# Design review: a minibinder against ZBED8-like 3

Target, ZBED8-like 3 from *Homarus americanus* (possibly one domain of it): MKSIEAKAMISYLADIFGKLNALNKELQGEQKTLMDCKTKMFGFISKLGFLKAHVLRNNLSHFPHLSKCVPSQNVLQIISENLSNLHDDLSDRFFDLKQINFPSWVAQPFLFTWENNDCLAKMESD

Starting binder, a 64-residue minibinder: MSILFKYFLKILKEAIEDIKEDDEDNPGIIAKLDKFIELAELMSTSYDYEEASKYAEEILELED

Predicted complex (target, then binder):
Amino acid sequence: MKSIEAKAMISYLADIFGKLNALNKELQGEQKTLMDCKTKMFGFISKLGFLKAHVLRNNLSHFPHLSKCVPSQNVLQIISENLSNLHDDLSDRFFDLKQINFPSWVAQPFLFTWENNDCLAKMESD
Amino acid sequence: MSILFKYFLKILKEAIEDIKEDDEDNPGIIAKLDKFIELAELMSTSYDYEEASKYAEEILELED
Repeated sequence: MKSIEAKAMISYLADIFGKLNALNKELQGEQKTLMDCKTKMFGFISKLGFLKAHVLRNNLSHFPHLSKCVPSQNVLQIISENLSNLHDDLSDRFFDLKQINFPSWVAQPFLFTWENNDCLAKMESD
Repeated sequence: MSILFKYFLKILKEAIEDIKEDDEDNPGIIAKLDKFIELAELMSTSYDYEEASKYAEEILELED
């Protein structure tokens, strides 16, 4: 592997970390309900599948740093596998939160309890 | 999850070893690459991607 391939891999990480950071900021936005956070997370999970499909077609338009590179097919394959892993991991985490259905008794100000004051990521850390 | 980027970072670390043998092998760039990998491995547990993303951009600008 050469510096060109390492540059492409680092460029992808810059792009995907940027997308994950943007998601994190959306989830920590003011006055979001837990349902809003689940909707945004599910949308992002679907976007990961969309991004993988674009990478497999050699379409890097959604990756500003990576698109400045000429990644090899081997690097594109590694990237597509990483997008699948990220998709699966977030799906598993979101699946756990789906299993924590909010019964009707928590329909009142459920999201304003001390433990659930913030986004899903904070719930997981508790 | 640690597995999120674990395989990807393993492959990237192997590519960095090739850089140490190839063109532009200099201690300043290697130190920055090592620091970036350290930050990226920490991201698996905290959702704090901003610092790692910024550091990656600094590395990429040095190459350009």

Every structure and binding outcome below is a model's prediction, not an experimental finding.

## Leu12 to Trp, Ser53 to Tyr

A change was made to the binder: Leu12 to Trp on the first helix and Ser53 to Tyr on the third. The predicted outcome for binding was a decline. Neither the starting binder nor this variant had a reliably placed interface, so contacts cannot explain the result. The starting design remained the reference.

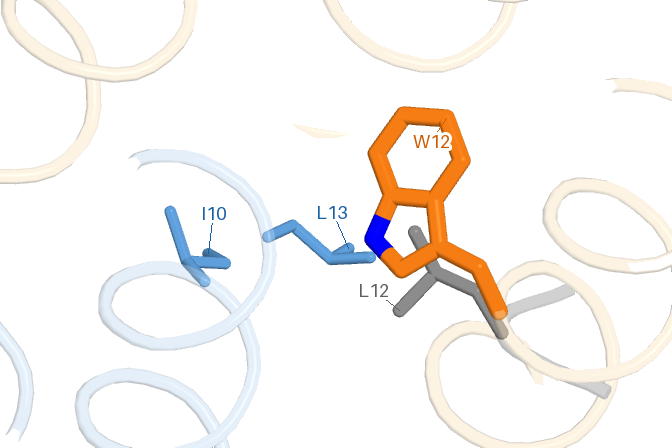
Close-up of Leu12 to Trp, old side chain gray and new one orange, with the target's Ile10 and Leu13 in blue. Here and below, any dashes link polar atoms that lie close in one sampled model; the text follows the consensus of the predictions, so the two can differ.

## Leu4 to Pro, Ile16 to Leu, Ser53 to Gln

With Leu4 to Pro, Ile16 to Leu and Ser53 to Gln, the binder's engagement with the target likely intensified. The interface could now be placed with confidence. Pro4, on the first helix, lay against the target's Asn85, Leu86 and Asp89, and its backbone hydrogen-bonded to the target's Asn82. Gln53, on the third helix, covered the target's Phe17 and Gly18, while Leu16 only grazed the target's Ala6. The old contacts were unknown, and the three replacements cannot be ranked against each other. All three were carried forward.

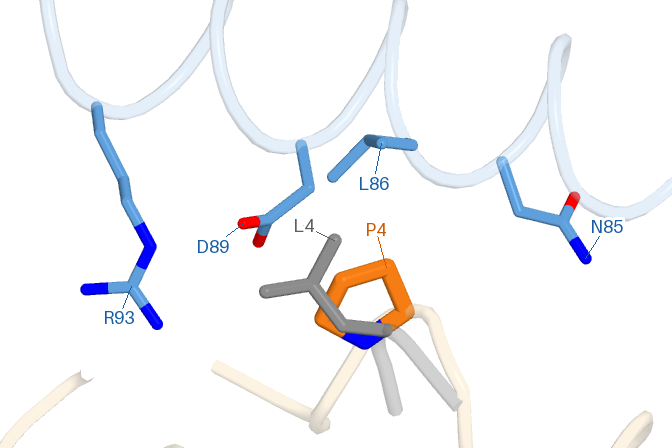
Close-up of Leu4 to Pro, with the target's Asn85, Leu86, Asp89 and Arg93.

## Leu9 to Phe, Asp18 to Asn, Glu50 to Asp

Entry: Leu9 to Phe, Asp18 to Asn and Glu50 to Asp, binder against the target, a predicted regression from the reference. In the reference, Leu9 lightly met the target's Leu13, Asp18 formed a salt bridge with the target's Lys2, and Glu50 sat at the edge of the target's Asn21 and Lys25. The variant's interface could not be placed reliably. Asparagine is uncharged and cannot keep a salt bridge, which may have contributed, but the step does not separate the three. The reference stayed as it was.

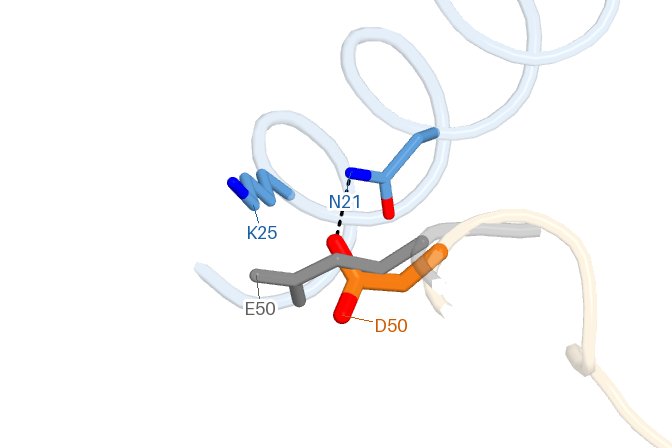
Close-up of Glu50 to Asp, with the target's Asn21 and Lys25.

## Ser46 to Gln, Gln53 to His

The way I see it, Ser46 to Gln with Gln53 to His was a predicted non-event for binding. Position 46, in a binder loop, had no lasting contact with the target before or after. His53 kept Gln53's contacts with the target's Phe17 and Gly18 and added Ala14. Both side chains are polar and can lie against this patch, which plausibly explains the similar result. The pair was not carried forward.

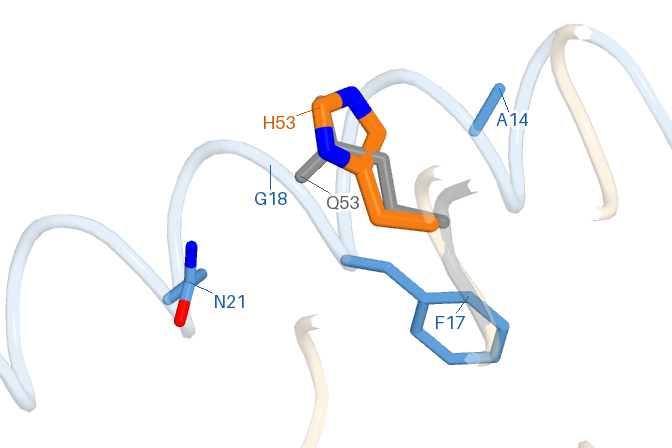
Close-up of Gln53 to His, with the target's Ala14, Phe17, Gly18 and Asn21.

## Met1 to Pro, Ala15 to Met

Versus the reference, Met1 to Pro with Ala15 to Met was predicted to bind better. Ala15, on the first helix, had not reached the target; Met15 lay against the target's Glu5, Ala6 and Met9. Pro1, like Met1, made no lasting contact. Elsewhere the binder's Phe36 and Ala40 lost their contacts with the target's Phe17. The longer, apolar methionine probably helped by covering more surface, though Pro1's share is unknown. Both replacements joined the reference.

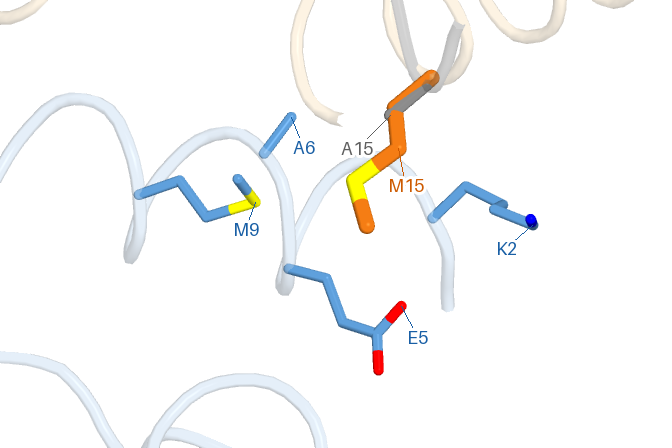
Close-up of Ala15 to Met, with the target's Lys2, Glu5, Ala6 and Met9.

## Phe36 to Leu, Ala56 to Gln, Leu60 to Thr

A change was made to the binder: Phe36 to Leu, Ala56 to Gln and Leu60 to Thr. The predicted outcome for binding was a decline. The binder shifted on the target. Leu36 kept its predecessor's contact with the target's Ile10 and added Leu13. Gln56 moved from the target's Ala14 to Phe17 and Gly18, where Gln53 lost its hold, and Glu50 lost Asn21. Leu60 had covered the target's Ile10, Ser11 and His65; Thr60 only skimmed Ala14 and His65. The smaller, more polar threonine may have weakened that end, but the step does not isolate it. The reference was unchanged.

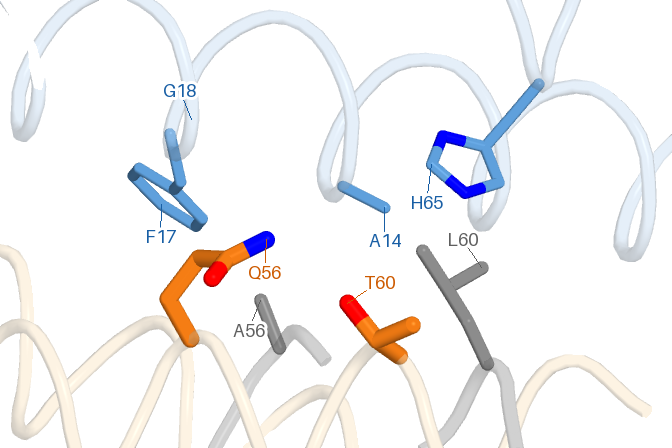
Close-up of Leu60 to Thr and Ala56 to Gln, with the target's Ala14, Phe17, Gly18 and His65.

## Leu12 to Lys, Gln53 to Asn

With Leu12 to Lys and Gln53 to Asn, the binder's engagement with the target likely faded, and by a large margin. Leu12 had rested on the target's Ala6, Met9 and Ile10, and Gln53 on Phe17 and Gly18. The variant had no dependable placement. A charged lysine is a poor match for the apolar surface under position 12, a likely contributor, though asparagine's effect was not tested alone. The reference was kept.

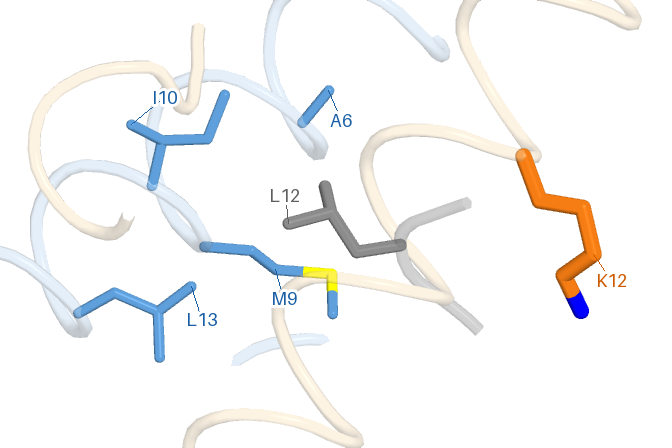
Close-up of Leu12 to Lys, laid onto the earlier pose, with the target's Ala6, Met9, Ile10 and Leu13.

## Leu9 to Ile, Ala52 to Asn

Entry: Leu9 to Ile and Ala52 to Asn, binder against the target, a large predicted improvement on the reference. Ile9 settled more firmly against the target's Leu13, which Leu9 had only lightly met. Asn52, on the third helix, kept Ala52's contact with the target's Phe17. Asp18 gained packing against the target's Lys2 and Ala56 gained Leu13, while Phe36 lost Ile10 and Glu57 lost His65. These modest exchanges do not fully explain so large a gain, nor show which replacement drove it. Both were carried forward.

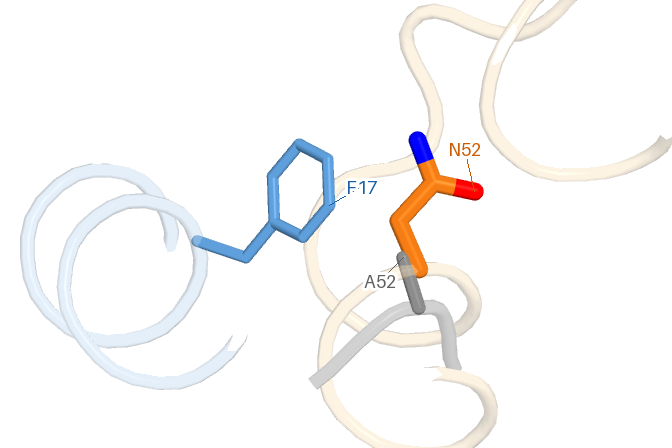
Close-up of Ala52 to Asn, with the target's Phe17.

## Phe5 to Leu

The way I see it, Phe5 to Leu was a predicted gain for binding. Phe5, on the first helix, had spread across the target's Leu13, Ile16, Phe17, Leu20, Asn82 and Leu86; Leu5 kept only Phe17 and Leu86. Nearby, Pro1 reached Phe17, Ser2's backbone hydrogen-bonded to the target's Glu115, and Tyr47 exchanged Arg93 for Asn116. The smaller apolar side chain may have allowed this closer fit at the binder's start. As the only replacement, it earned the credit and became part of the reference.

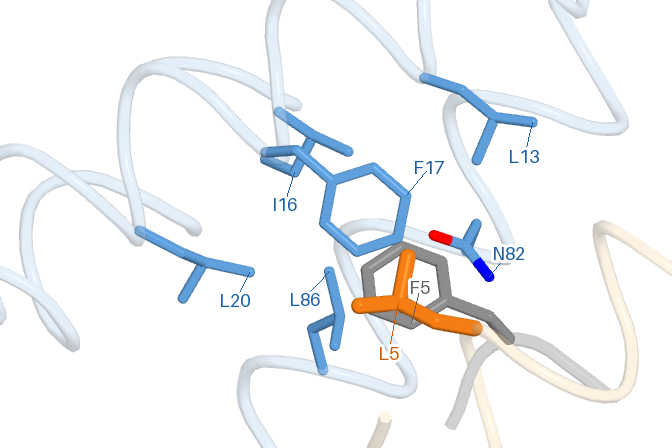
Close-up of Phe5 to Leu, with the target's Leu13, Ile16, Phe17, Leu20, Asn82 and Leu86.

## Pro4 to Val, Met15 to Leu, Asp18 to Thr

Versus the reference, Pro4 to Val, Met15 to Leu and Asp18 to Thr together were predicted to bind far worse. At stake were Pro4's contacts with the target's Asn82, Asn85, Leu86 and Asp89, Met15's with Glu5 and Met9, and Asp18's salt bridge with Lys2. None could be placed reliably in the variant. Threonine carries no charge to pair with Lys2, a possible part of the loss. The reference held.

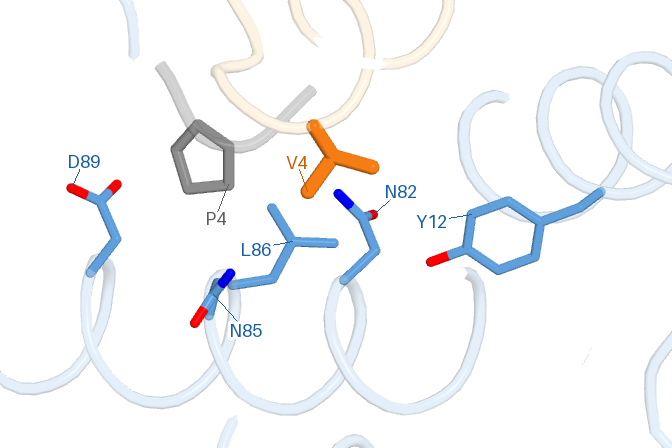
Close-up of Pro4 to Val, laid onto the earlier pose, with the target's Tyr12, Asn82, Asn85, Leu86 and Asp89.

## Ile3 to Pro, Met15 to Leu, Gln53 to Lys

A change was made to the binder: Ile3 to Pro, Met15 to Leu and Gln53 to Lys. The predicted outcome for binding was a large decline. The binder adopted a different pose. Position 3 had no lasting target contact in either. Leu15 left the target's Glu5 and Met9 for a faint touch on Asn82, and Lys53 left Phe17 and Gly18 for the edge of Asn21. Which replacement moved the binder is unclear. The reference was retained.

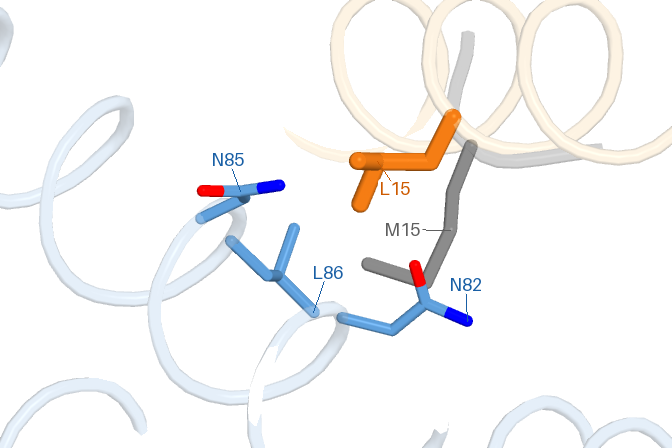
Close-up of Met15 to Leu, old binder laid onto the new pose, with the target's Asn82, Asn85 and Leu86.

## Leu5 to Lys, Ile11 to Leu, Asp18 to Lys

With Leu5 to Lys, Ile11 to Leu and Asp18 to Lys, the binder's engagement with the target likely faded greatly. Leu5 had met the target's Phe17 and Leu86, Ile11 had met Met9 and Ile78, and Asp18 had paired with Lys2. No reliable placement remained. Lysine at 18 would set like charges together, and lysine at 5 would face apolar side chains; either could have hurt. The reference did not change.

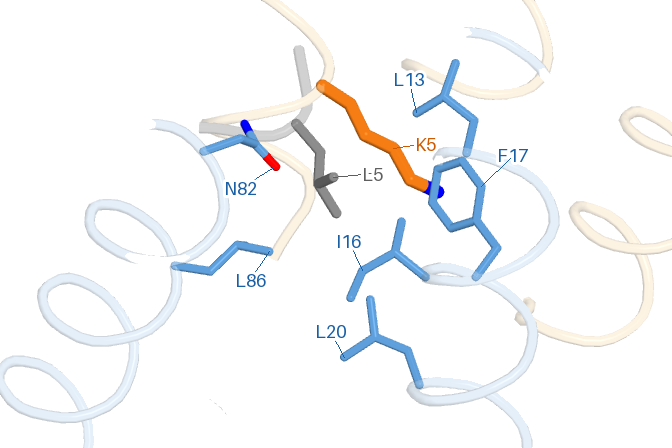
Close-up of Leu5 to Lys, laid onto the earlier pose, with the target's Leu13, Ile16, Phe17, Leu20, Asn82 and Leu86.

## Asn52 to Glu, Ile59 to Tyr

Entry: Asn52 to Glu and Ile59 to Tyr, binder against the target, a large predicted regression from the reference. Both new side chains kept their predecessors' partners, the target's Phe17 and Ile10 respectively. Yet the binder shifted: Ser2 lost its backbone hydrogen bond to Glu115, Met43 lost Leu13, and Tyr47 lost Asn116. Tyrosine's greater bulk may have forced the shift, but the pair was not separated. The reference stood.

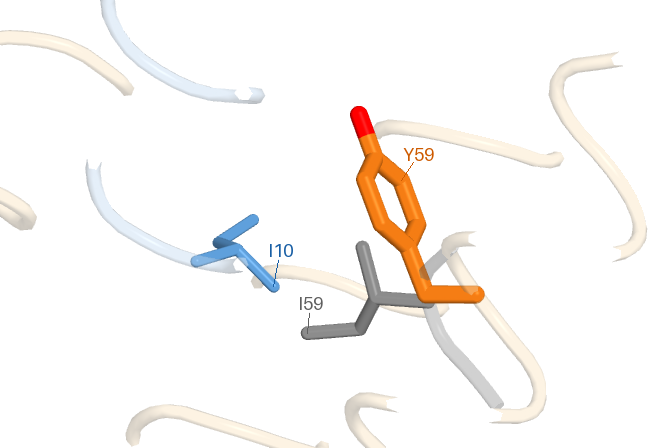
Close-up of Ile59 to Tyr, with the target's Ile10.

## Tyr49 to Arg

The way I see it, Tyr49 to Arg was a large predicted loss for binding. Tyr49, on the third helix, had nestled among the target's Phe17, Leu20, Asn21, Asn24, Trp114 and Glu115, with a hydrogen bond to Glu115. Arg49 appeared in a different pose, against the target's Gln28 alone. Losing the aromatic ring from this mixed apolar and polar pocket is the likely cause. The reference was kept.

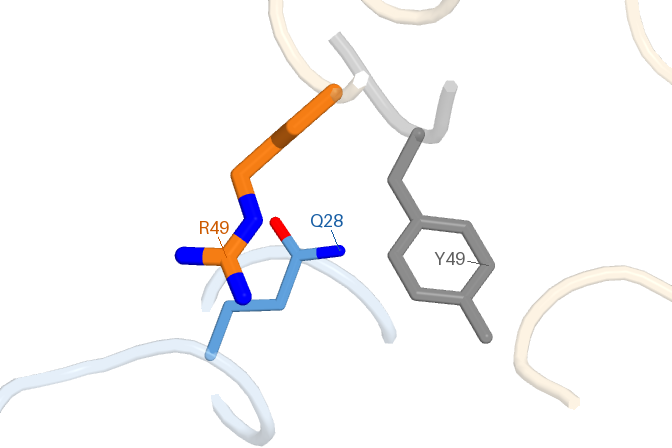
Close-up of Tyr49 to Arg, old binder laid onto the new pose, with the target's Gln28.

## Leu16 to Asn, Asp18 to Lys

Versus the reference, Leu16 to Asn with Asp18 to Lys was predicted to bind far worse. Leu16 had only skirted the target's Ala6, whereas Asp18 held the salt bridge with Lys2. The variant's interface could not be placed reliably. Lysine opposite Lys2 would replace attraction with repulsion, a plausible contributor, but asparagine's part is unresolved. The reference was unaltered.

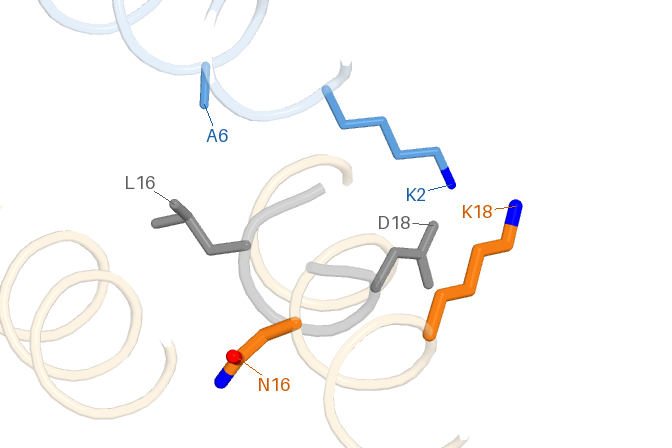
Close-up of Asp18 to Lys and Leu16 to Asn, laid onto the earlier pose, with the target's Lys2 and Ala6.

## Phe8 to Gln, Leu60 to Val, Glu63 to Asp

A change was made to the binder: Phe8 to Gln, Leu60 to Val and Glu63 to Asp. The predicted outcome for binding was a large decline. Phe8, on the first helix, had been surrounded by the target's Met9, Tyr12, Leu13, Ile78, Ile79 and Asn82. Leu60 had covered Ile10, Ser11 and His65, and Glu63 had met Lys7. None was reliably placed afterward. Polar glutamine suits such a largely apolar setting poorly, which may have mattered most, though this was not isolated. The reference remained.

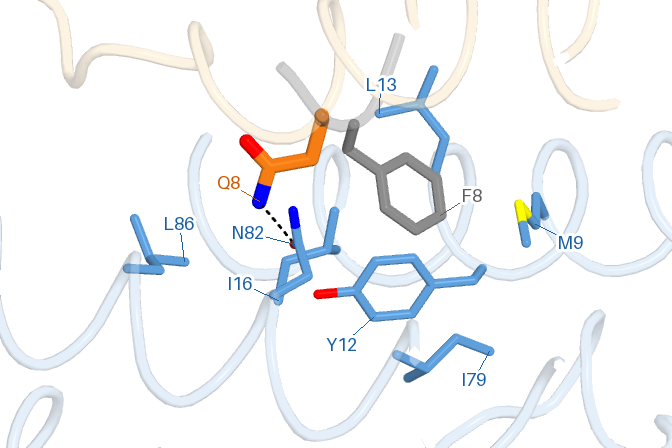
Close-up of Phe8 to Gln, with the target's Met9, Tyr12, Leu13, Ile16, Ile79, Asn82 and Leu86.

## Leu5 to Ser, Leu12 to Phe, Ala56 to Ile

With Leu5 to Ser, Leu12 to Phe and Ala56 to Ile, the binder's engagement with the target likely faded greatly. The pose was different. Ser5 lost the target's Phe17 and Leu86. Phe12 left Ala6, Met9 and Ile10 for Leu13, Ile16, Phe17 and Leu20, and Ile56 exchanged Leu13 for Phe17 while keeping Ala14. The larger Phe12 may have favored the new arrangement, but the others could have contributed. The reference was not replaced.

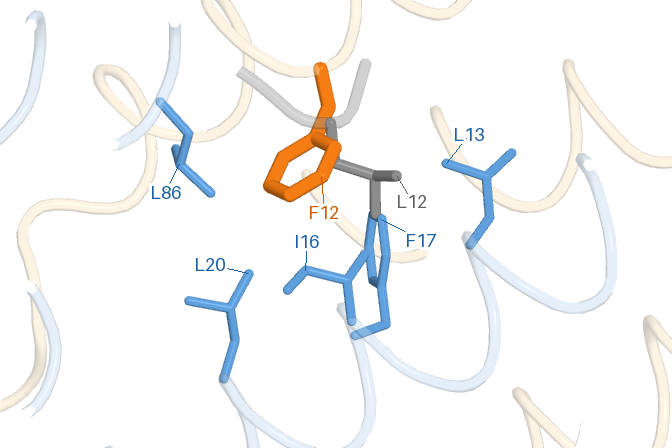
Close-up of Leu12 to Phe, old binder laid onto the new pose, with the target's Leu13, Ile16, Phe17, Leu20 and Leu86.

## Ser44 to Lys, Tyr47 to Lys, Gln53 to Lys

Entry: Ser44 to Lys, Tyr47 to Lys and Gln53 to Lys, binder against the target, a large predicted regression from the reference. Ser44 had made no lasting contact, but Tyr47 had met the target's Asn116 and Gln53 had met Phe17 and Gly18. In a different pose, none of the three lysines held the target. The added positive charge may have disfavored the original placement; the step cannot say at which position. The reference stayed in place.

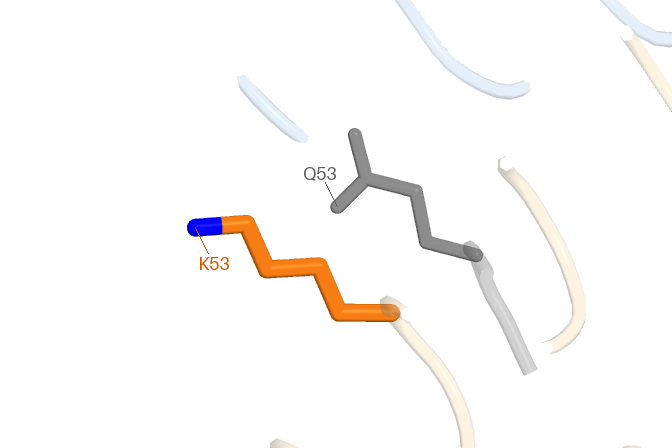
Close-up of Gln53 to Lys, old binder laid onto the new pose, with no target residue near enough to be drawn.

## The design that came out ahead

The best design was the one reached with Phe5 to Leu. It also carried Met1 to Pro, Leu4 to Pro, Leu9 to Ile, Ala15 to Met, Ile16 to Leu, Ala52 to Asn and Ser53 to Gln, and was predicted to bind far better than the start.

Final binder: PSIPLKYFIKILKEMLEDIKEDDEDNPGIIAKLDKFIELAELMSTSYDYEENQKYAEEILELED

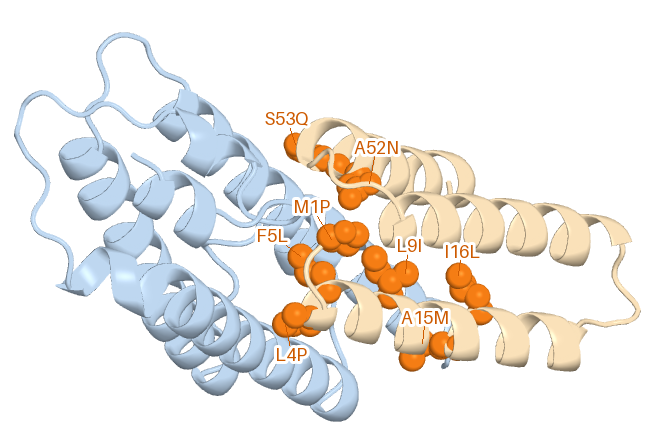
The whole final complex, target pale blue and binder pale orange, with side chains that differ from the start as orange spheres.

## What this target wants from a binder

The predictions favor an apolar first helix laid over the target's helices. Leu5, Phe8, Ile9, Ile11, Leu12 and Met15 line that face. At position 5, leucine did better than phenylalanine when tested alone; lysine and serine appeared only in losing combinations. At position 12, leucine outlasted tryptophan, lysine and phenylalanine, each tried alongside other replacements. Pro4 adds a backbone hydrogen bond to the target's Asn82.

Asp18 is best kept for its salt bridge with the target's Lys2: asparagine, threonine and lysine there all accompanied declines, though never alone. On the third helix, Tyr49 has the clearest support, since arginine alone was predicted to be very costly. Position 53 seems to suit glutamine or histidine against the target's Phe17 and Gly18, while lysine and asparagine came only with losses. Leu60 favors keeping an apolar side chain of full size near Ile10 and His65, with the same doubt about combined replacements.

What to avoid, on these predictions, is charge against the apolar surface, positive charge facing Lys2, and added bulk at positions 12 and 59, where the evidence is suggestive rather than isolated.